# Designing a three-helix minibinder against a Phenylobacterium calcium-binding protein

The target is a calcium-binding protein from Phenylobacterium sp., possibly one domain of it. The binder is a 68-residue minibinder. Structures and binding outcomes here are all computed, and nothing has been measured in the lab.

Target sequence: MSANDLKQSGPSPVTVTGTSGDDDLRGTSGCDSLSGGDGNDLLCGVGGADTLDGGAGNDTLSGGRGADLLTGGAGSDTFLISGKVTATQDGLDRITDFTHGEDRLGFGGQTSLSGHSFWSGSAATYGDAVAAAAQQITSGAADVVAVQVGSDVIVFADTSLHNHMDSAVVLVGKTLADINQWDVF

Starting design: LREIAKGNLKRIRKIANKSKSKEFKRIFYELRSEFQKVLESGSDKLERKFIKKFVRAIPRMRELILSE

Modelled complex:
């Protein structure tokens, strides 16, 4: 019985490190640490509050459930966001190094090859950001909303296409200049 | 992820049907074929392989459509 088998029966953290080649790394339902290394890697945290580091290369990071910390690293990285909007900012996934024009965000159910309808603005607090984003999304004015809150940008999305805001992610240390409709697919 | 992928492919199919790009159509039909293998097998490993192909294809598919 491996350590991963024991973690399937309960939430124990694992640390998984890839190679210099293209890797497919998968965590557990626990709070895991995944590092891709070099290469074009796929990292899937699954559940729990995970830490994912793509490394060098063009990586794809999916935190899964829970409040995950995502670092793309060098290269053109893709972040697949399935995290739901939460009562506080602490419950959201956080991307530490999103790079406009290089990295991409994917919210499930909303692939737009020609660009999303997009709104951006600022708010003093997370609660104000949620309210502003909800107004734009529920009215149908935008599918994706970026709101500057302090030193971070929070991106909200309608993943159902029924004017319902249901997903969000934090872009740590970024400004509204660091995100537009072409960064989201 | 399977429901998300199903929705994404349905939307891209509409674009592929209208596109004059043989390359776009080829990329779409390859993605659809790989997704069908996921549905038939129920395999998490095949699903992750499909996700990698899908994500890798997005920039080229976007380029092809925007050039039309």
């Amino acid at each position: 019985m491996s350590a991963n088998d024991l973690k399937q029966s309960g939430p124990s953290p694992v640390t998984v490190t890839g190679t210099s080649g293209d890797d497919d790394l998968r965590g557990t339902s626990g709070c895991d640490s995944l590092s891709g290394g070099d290469g074009n890697d796929l990292l899937c945290g699954v559940g729990g509050a995970d830490t994912l580091d793509g490394g060098a290369g063009n990586d794809t990071l999916s935190g899964g459930r829970g409040a995950d910390l995502l670092t793309g690293g060098a290269g053109s990285d893709t972040f697949l966001i399935s995290g739901k909007v939460t009562a506080t900012q602490d419950g959201l996934d956080r991307i530490t190094d999103f790079t406009h024009g290089e990295d991409r965000l994917g919210f499930g159910g909303q692939t737009s090859l020609s660009g999303h309808s997009f709104w951006s603005g600022s708010a003093a607090t997370y609660g104000d950001a949620v309210a502003a984003a909800a107004q734009q999304i529920t009215s149908g004015a935008a599918d994706v909303v970026a709101v500057q809150v302090g030193s971070d940008v929070i991106v909200f999305a309608d993943t159902s296409l029924h004017n319902h805001m249901d997903s969000a992610v934090v872009l740590v240390g970024k400004t509204l200049a660091d995100i537009n409709q072409w960064d989201v697919f | 992820l399977r429901e998300i992928a199903k929705g994404n492919l349905k939307r891209i199919r509409k674009i592929a049907n209208k596109s004059k790009s043989k390359e776009f159509k080829r990329i779409f039909y390859e993605l659809r074929s790989e997704f069908q293998k996921v549905l038939e097998s129920g395999s998490d490993k095949l699903e992750r392989k499909f996700i990698k192909k899908f994500v890798r294809a997005i920039p080229r598919m976007r380029e092809l459509i925007l050039s039309e």

## How the starting design sits

Helices 1 and 3 make most of the contacts. On helix 1, Ile4 and Asn8 meet the target's loop around Gly108 and Thr111, while Ile15 reaches target Leu113. Helix 3 runs past the target's strands. Its Asp44 and Arg48 form salt bridges with target Arg26 and Asp24, Val55 sits on Thr78 and Leu80, and Ile58 and Arg62 reach Leu113. Near its end, Leu66 rests on target Trp182. Helix 2 contributes Phe24, also on Leu113.

Each variant below is compared with the baseline, meaning the best design so far.

## Helix 3 along the strands

The first variant combines Val55Ser and Leu66Val. Val55 touches target Thr78 and Leu80, and its backbone hydrogen-bonds to Arg104; Leu66 covers Trp182. The variant comes out far behind in the prediction, so the baseline stands. Its pose is too uncertain to read new contacts. Both changes trim greasy surface, which may be the problem.

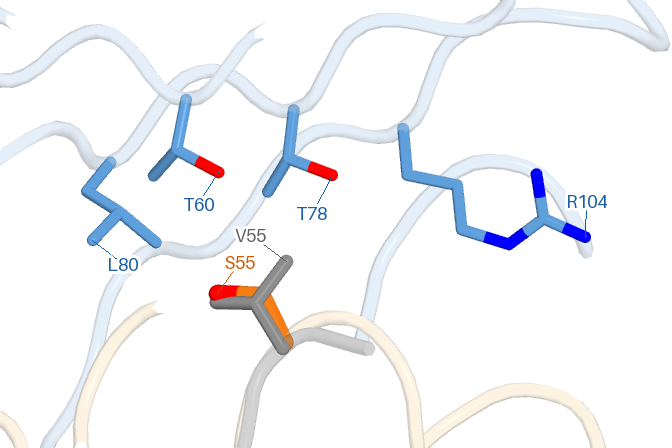
Close-up of Val55Ser near target Thr60, Thr78, Leu80 and Arg104, with the old side chain gray, the new one orange and the target blue. The close-ups each come from a single predicted structure, whose polar contacts are dashed; the description keeps to bonds found in a majority of the models.

Next come Asp44Trp, Lys52Leu and Ile58Tyr. Asp44 pairs with target Arg26, Lys52 lies on Leu42, and Ile58 packs against Leu113 and Phe185. Predicted affinity is lower, and the baseline is kept. No reliable pose shows what replaces the old contacts, but Asp44Trp removes a charge that suited Arg26.

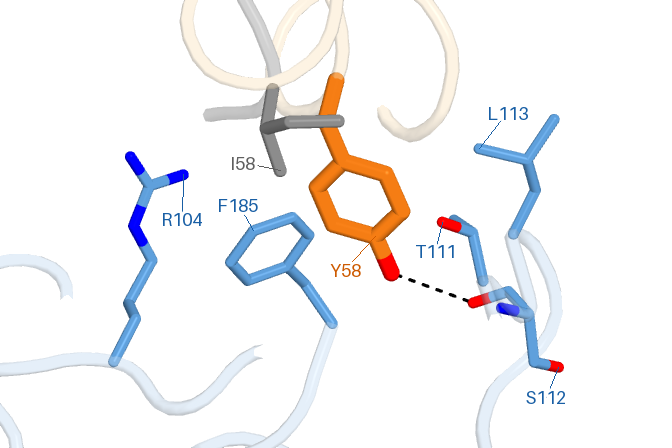
Close-up of Ile58Tyr near target Arg104, Thr111, Leu113 and Phe185.

## Helix 1 at the glycine-rich loop

This variant carries Ile4Trp, Arg11Thr and Lys52Arg. In the baseline, Ile4 touches only target Gly108, Arg11 lies on Leu161, and Lys52 on Leu42. The modelled interface improves, and this becomes the new baseline. Trp4 now spans Leu80, Gly106, Phe107, Gly108 and Phe185, and its side chain hydrogen-bonds to the Gly106 backbone. Thr11 bonds to the Gly109 backbone, and Arg52 adds a salt bridge with Asp24 plus bonds to the Asp23 and Asn40 backbones. A large aromatic probably suits this loop, though the three changes can't be separated.

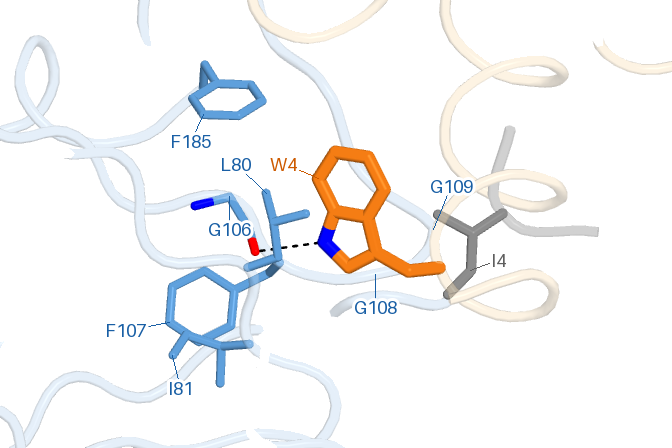
Close-up of Ile4Trp near target Leu80, Gly106, Phe107, Gly108 and Phe185.

## Helix ends and the Leu113 patch

Pro59Glu and Leu66His are tried together. Pro59 packs on target Arg104, and Leu66 on Ser114 and Trp182. The variant is predicted to weaken binding, and the baseline holds. Glu59 does gain a salt bridge with Arg104, yet His66 keeps only Trp182. The new charge pair evidently doesn't make up for the rest; a more polar residue at 66 may be part of the cost.

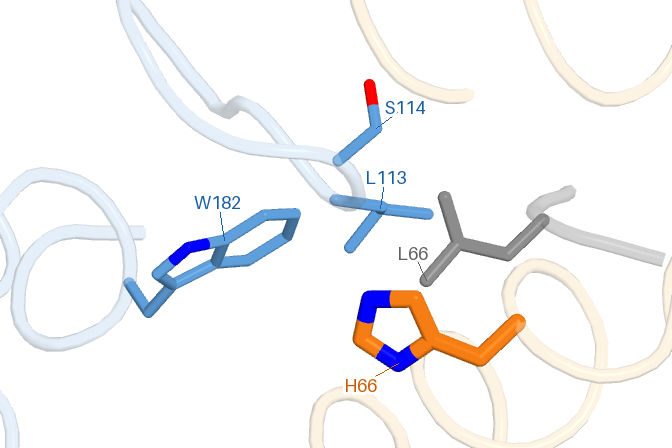
Close-up of Leu66His near target Leu113, Ser114 and Trp182.

Back on helix 1, the changes are Ile12Tyr and Ile15Lys. Ile12 lies on target Thr111 and Ile15 on Leu113. Predicted binding is reduced, so neither change is carried forward. Tyr12 shifts to Leu113, Lys15 hardly meets that leucine, and the binder's Ile58 loses it as well. A charged lysine is likely a poor partner for a greasy leucine.

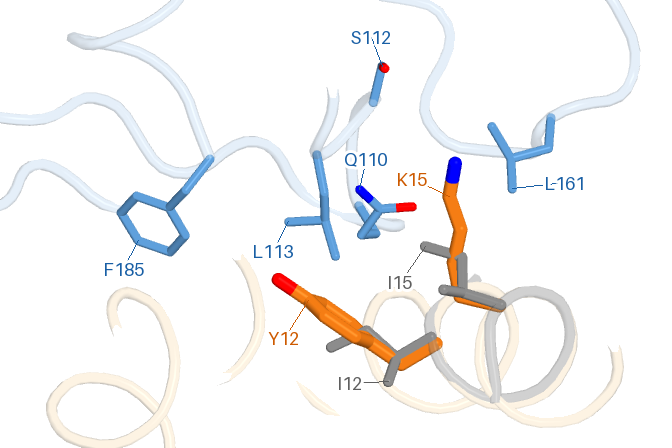
Close-up of Ile15Lys and Ile12Tyr near target Leu113 and Leu161, with the old binder laid onto the new pose.

Another variant makes Gly7Glu, Val55Ala and Met61Lys. Val55 packs on target Thr78, while Gly7 and Met61 only graze Gly109 and Leu113. The modelled interface deteriorates sharply, and the baseline remains. There is no trustworthy pose to compare. Val55Ala shrinks a packed side chain and the other two add charge, but the blame can't be divided.

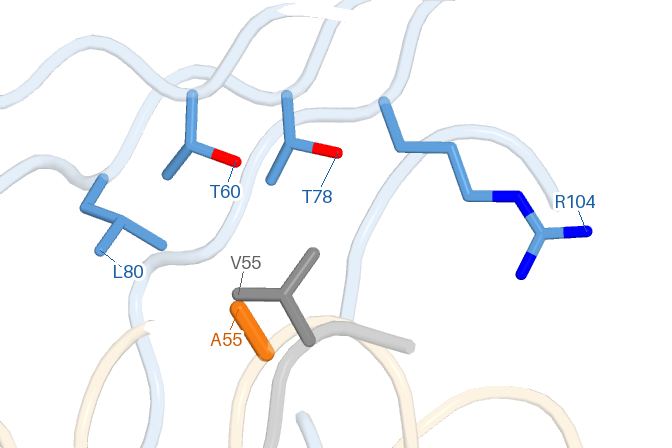
Close-up of Val55Ala near target Thr60, Thr78, Leu80 and Arg104.

## Polar loop, greasy strands

Here the changes are Asn8Gln, Ile12Gln and Arg48Phe. Asn8 hydrogen-bonds to target Thr111 and the Phe107 backbone, Ile12 packs on Thr111, and Arg48 has a salt bridge with Asp24 while lying on Leu42. The variant comes out far ahead in the prediction and becomes the baseline. Gln8 keeps both bonds, adds one to the Gln110 backbone and touches Phe185. Gln12 stays on Thr111. Phe48 gives up the salt bridge but covers Asp24, Leu25, Arg26, Leu42 and Cys44. Wider aromatic cover plausibly helps, with Arg52 still there to pair with Asp24.

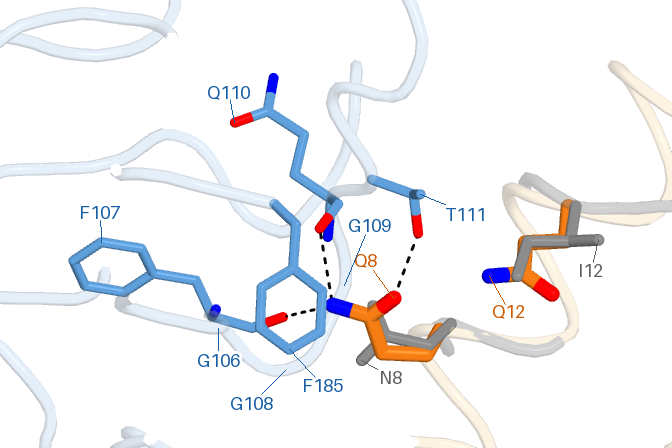
Close-up of Asn8Gln and Ile12Gln near target Phe107, Gln110, Thr111 and Phe185.

Trp4Ile, Thr11Arg and Arg62Met follow. Trp4 and Thr11 hold the target loop as described above, and Arg62 hydrogen-bonds to the backbones of target Ser112, Trp182 and Val184. Predicted affinity is much lower, and the baseline stays. Ile4 touches just Leu80 and Ser82, Arg11 moves to Gly109, Ser160 and Leu161, and Met62 packs on Leu113, Trp182 and Phe185 without any hydrogen bond. Smaller size at 4 and lost polarity at 62 both look costly.

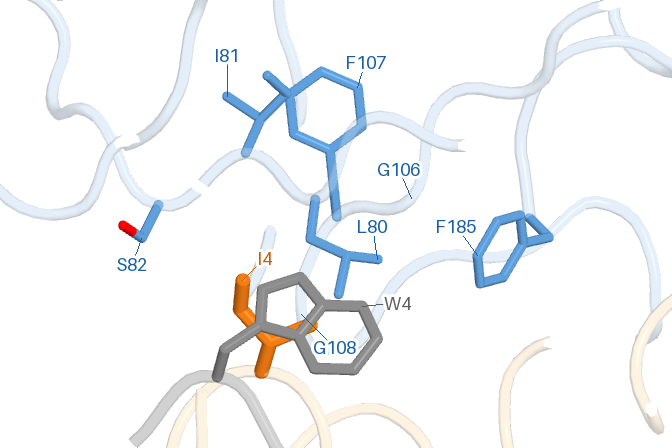
Close-up of Trp4Ile near target Leu80, Ser82, Gly106, Phe107 and Phe185.

The next variant has Gln12Glu, Phe24Tyr and Phe54Gln. Gln12 lies on target Thr111, Phe24 on Leu113, and Phe54 only brushes Phe185. It comes out behind in the prediction, so the baseline is unchanged. None of the three new residues keeps a steady contact, and Gln8 loses its bonds to Thr111 and the Phe107 backbone. Added polarity at the greasy positions may loosen the fit.

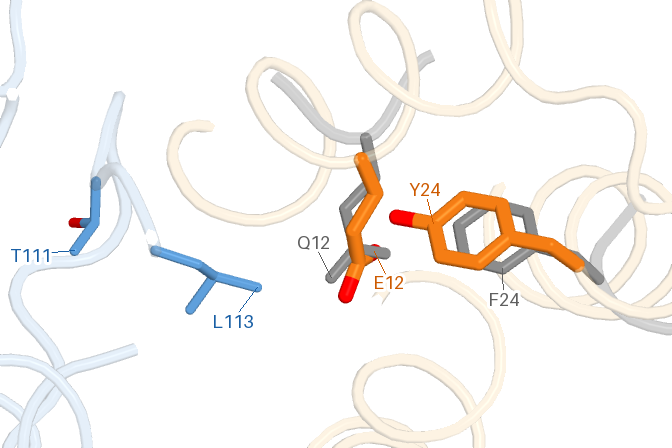
Close-up of Phe24Tyr and Gln12Glu near target Thr111 and Leu113.

Trp4Phe and Arg52Tyr test two anchors at once. Trp4 packs on five target residues and bonds to the Gly106 backbone; Arg52 has its salt bridge with Asp24 and bonds to the Asp23 and Asn40 backbones. Predicted binding is strongly reduced, and the baseline survives. Phe4 keeps all five packing partners but not the hydrogen bond, while Tyr52 merely grazes Asp22. Losing a positive charge beside Asp24 is a likely part of the penalty.

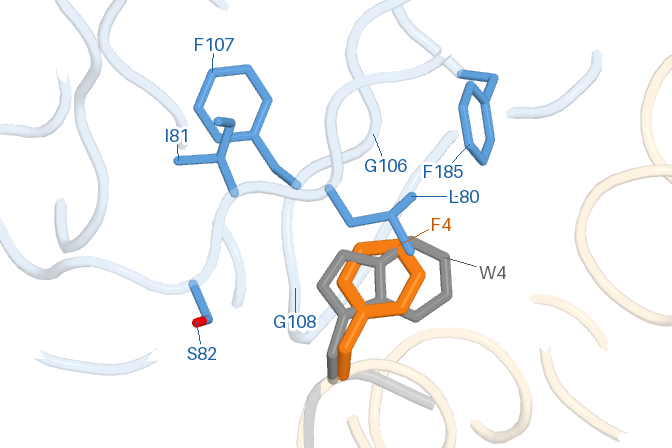
Close-up of Trp4Phe near target Leu80, Gly106, Phe107, Gly108 and Phe185.

## The far end of helix 3

Met61Gln and Ile65Val come next. Met61 scarcely meets target Leu113, whereas Ile65 packs on it. This pair is predicted to strengthen binding, and it joins the baseline. Gln61 and Val65 behave at Leu113 much as their predecessors did, and Arg62 now also packs on Trp182. The contacts alone don't really explain the gain.

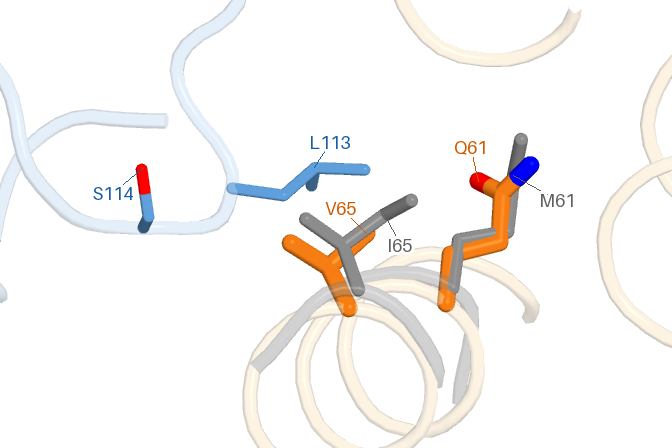
Close-up of Ile65Val and Met61Gln near target Leu113 and Ser114.

The following variant joins Gln8Leu to Leu66Tyr. Gln8's side chain bonds to target Thr111 and the Phe107 backbone, and its own backbone bonds to that of Gly108; Leu66 packs on Ser114 and Trp182. The modelled interface deteriorates badly, and the baseline is retained. Leu8 keeps only packing on Gly108, and Tyr66 has no steady contact. Leucine's side chain cannot hydrogen-bond, which fits the loss at the loop.

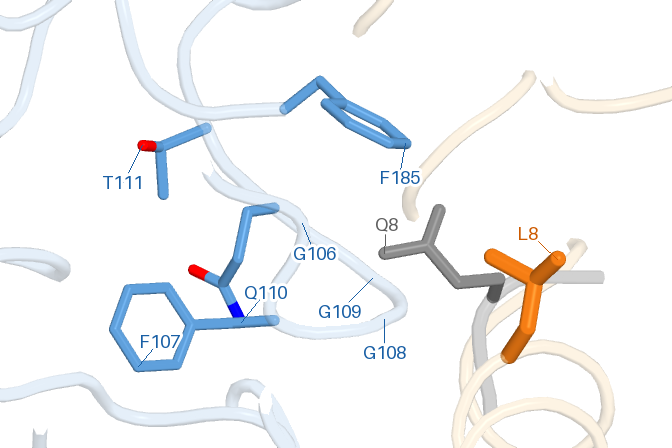
Close-up of Gln8Leu near target Phe107, Gly108, Gln110 and Thr111.

## Charge and bulk around Arg26

In this variant the changes are Glu47Lys and Phe48Met. Glu47 forms a salt bridge with target Arg26, and Phe48 covers Asp24, Leu25, Arg26, Leu42 and Cys44. It falls far behind in the prediction, leaving the baseline in place. The pose is unreliable, but Lys47 would put like charge where Arg26 had a partner.

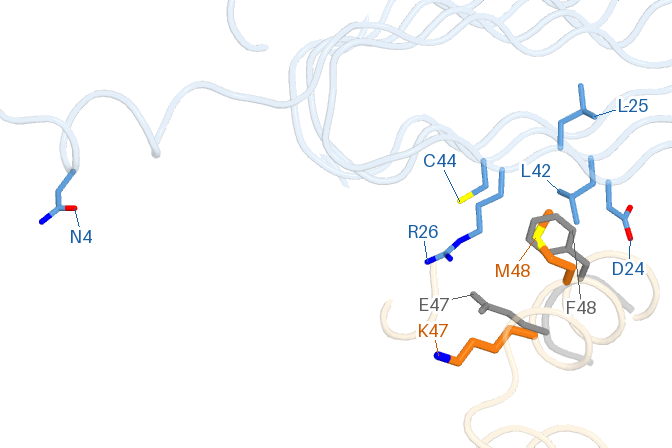
Close-up of Phe48Met and Glu47Lys near target Asp24, Arg26, Leu42 and Cys44.

Trp4Phe returns, now with Thr11Arg and Arg52Lys. The old residues' contacts are those already described: the Gly106 backbone bond, the Gly109 backbone bond and the Asp24 salt bridge. Predicted affinity is again far lower, and the baseline stays. Phe4 keeps its packing without the bond, Arg11 reaches Ser160 and Leu161, and Lys52 keeps Asp24 but loses the Asp23 and Asn40 backbones. Fewer hydrogen bonds at 4 and 52 may account for some of this.

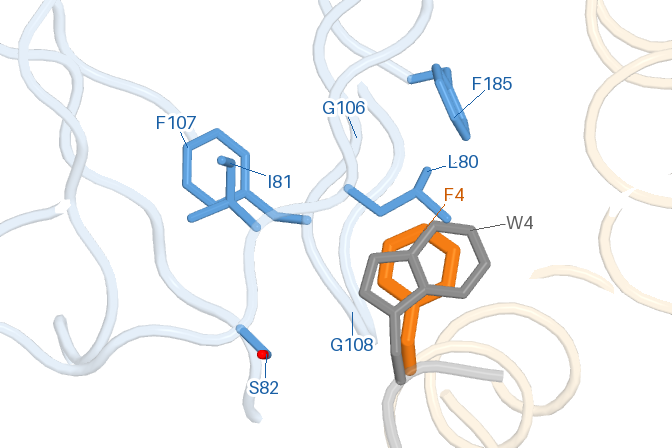
Close-up of Trp4Phe near target Leu80, Ser82, Gly106, Phe107 and Phe185.

Leu1Phe, Lys45Phe and Glu47Gly are combined next. Leu1 packs on target Cys44 and Ser62, Lys45 has no steady contact, and Glu47 pairs with Arg26. Binding is predicted to be much weaker, so the baseline is kept. Phe1 moves to Leu80 and Phe45 finds Arg26 and Cys44, but Gly47 touches nothing. Extra aromatic contact does not rescue the design; the lost charge pair may contribute.

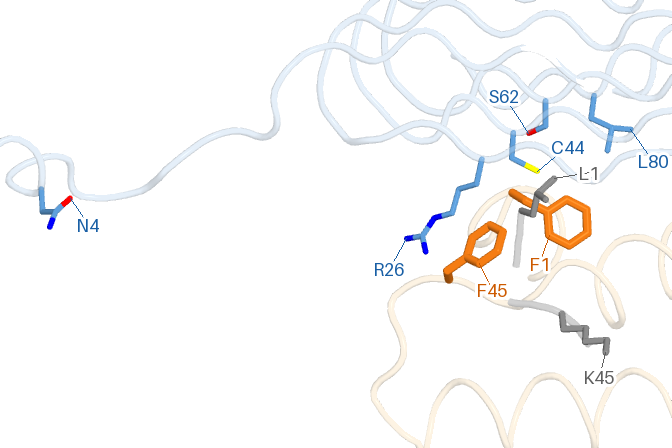
Close-up of Leu1Phe and Lys45Phe near target Arg26, Cys44, Ser62 and Leu80.

## Returning to the two helix faces

Trp4Ser, Lys14Glu and Phe24Gly remove or alter three side chains. Trp4 fills the Gly106 to Gly108 loop region, Lys14 just reaches target Leu161, and Phe24 packs on Leu113. The variant comes out far behind in the prediction, and the baseline is unaffected. Ser4 hardly touches the loop, Glu14 and Gly24 touch nothing steadily, and Ile58 also loses Leu113. Lost bulk is the simplest reading.

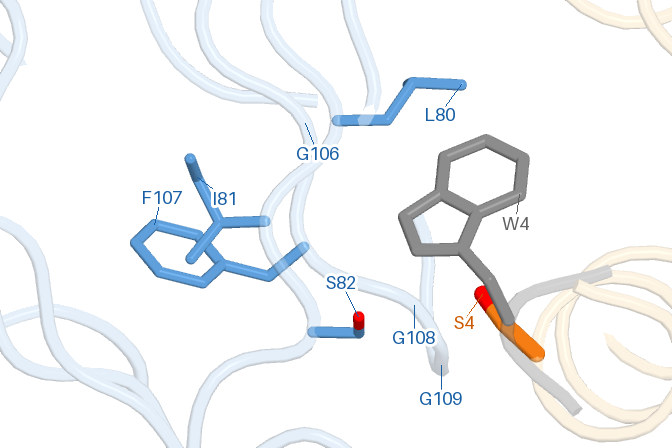
Close-up of Trp4Ser near target Leu80, Gly106, Phe107 and Gly108.

Arg2Lys, Trp4Met and Gln8Asn are made together. Arg2 has no steady contact, while Trp4 and Gln8 hold the target loop. Predicted binding is heavily reduced, and the baseline stands. No dependable pose exists. Methionine lacks tryptophan's aromatic surface, and asparagine is shorter than glutamine, so either could matter.

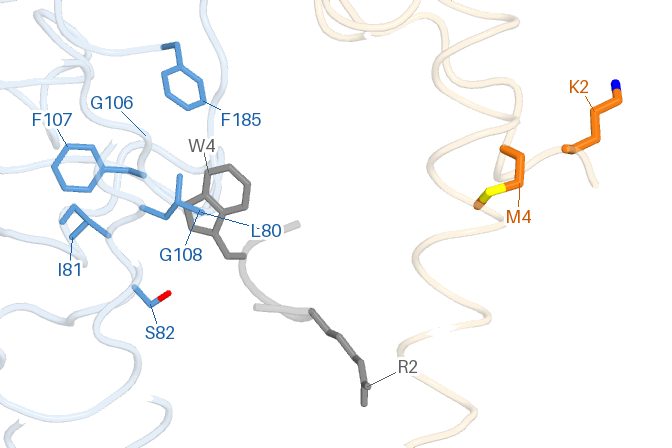
Close-up of Trp4Met and Arg2Lys near target Leu80, Gly106, Phe107 and Phe185, with the variant laid onto the earlier design's pose.

Ile15Glu, Phe48Leu and Val65Leu form another variant. Ile15 and Val65 pack on target Leu113, and Phe48 on its five strand residues. The modelled interface deteriorates, and the baseline is not replaced. Glu15 only skims the Leu113 region, Leu48 retains just Asp24 and Leu42, and Leu65 keeps Leu113. Charge at 15 and smaller size at 48 are the probable weaknesses.

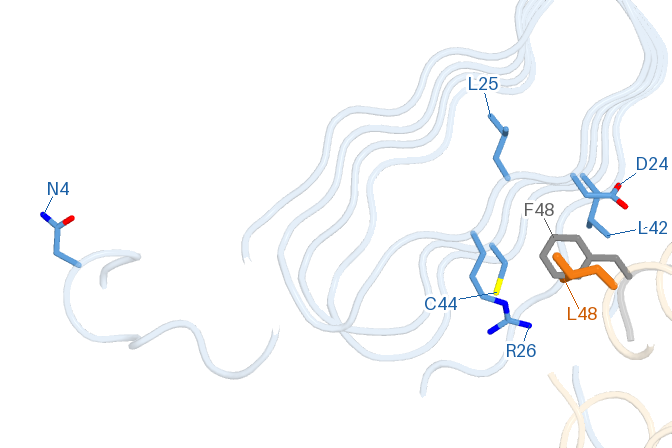
Close-up of Phe48Leu near target Asp24, Leu25, Arg26, Leu42 and Cys44.

## The best design and what this target wants

The best design carries Ile4Trp, Asn8Gln, Arg11Thr, Ile12Gln, Arg48Phe, Lys52Arg, Met61Gln and Ile65Val, and is predicted to bind far better than the start.

Final design: LREWAKGQLKTQRKIANKSKSKEFKRIFYELRSEFQKVLESGSDKLEFKFIRKFVRAIPRQRELVLSE

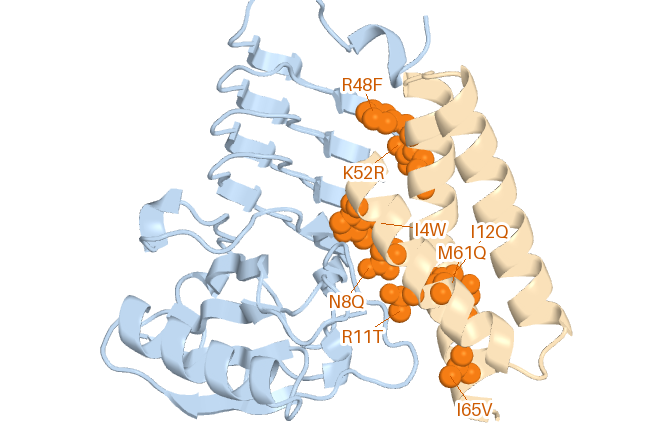
The whole final complex, with the target pale blue, the binder pale orange and the side chains that differ from the start as orange spheres.

The predictions favor a binder that matches three surfaces. At the target's Gly106 to Thr111 loop, they favor Trp at 4 and a hydrogen-bonding Gln at 8, with small Thr at 11. Ile, Phe, Ser and Met at 4 all fall far behind, though always alongside other changes.

Along the strands, they favor broad Phe at 48, Arg at 52 to meet Asp24, and acidic residues at 44 and 47 facing Arg26. Val55 looks worth keeping, since both smaller replacements sit in variants that fall far behind.

Around Leu113 and Trp182, they favor greasy side chains at 15, 24, 58 and 66, with Arg62 bonding to the target's backbone. Charge at 15 is best avoided, as is trading Leu66 for Val, His or Tyr. Position 65 accepts Val, and 61 accepts Gln, for reasons the contacts leave open.

Because every variant combines changes, these are leanings for each position, not isolated effects.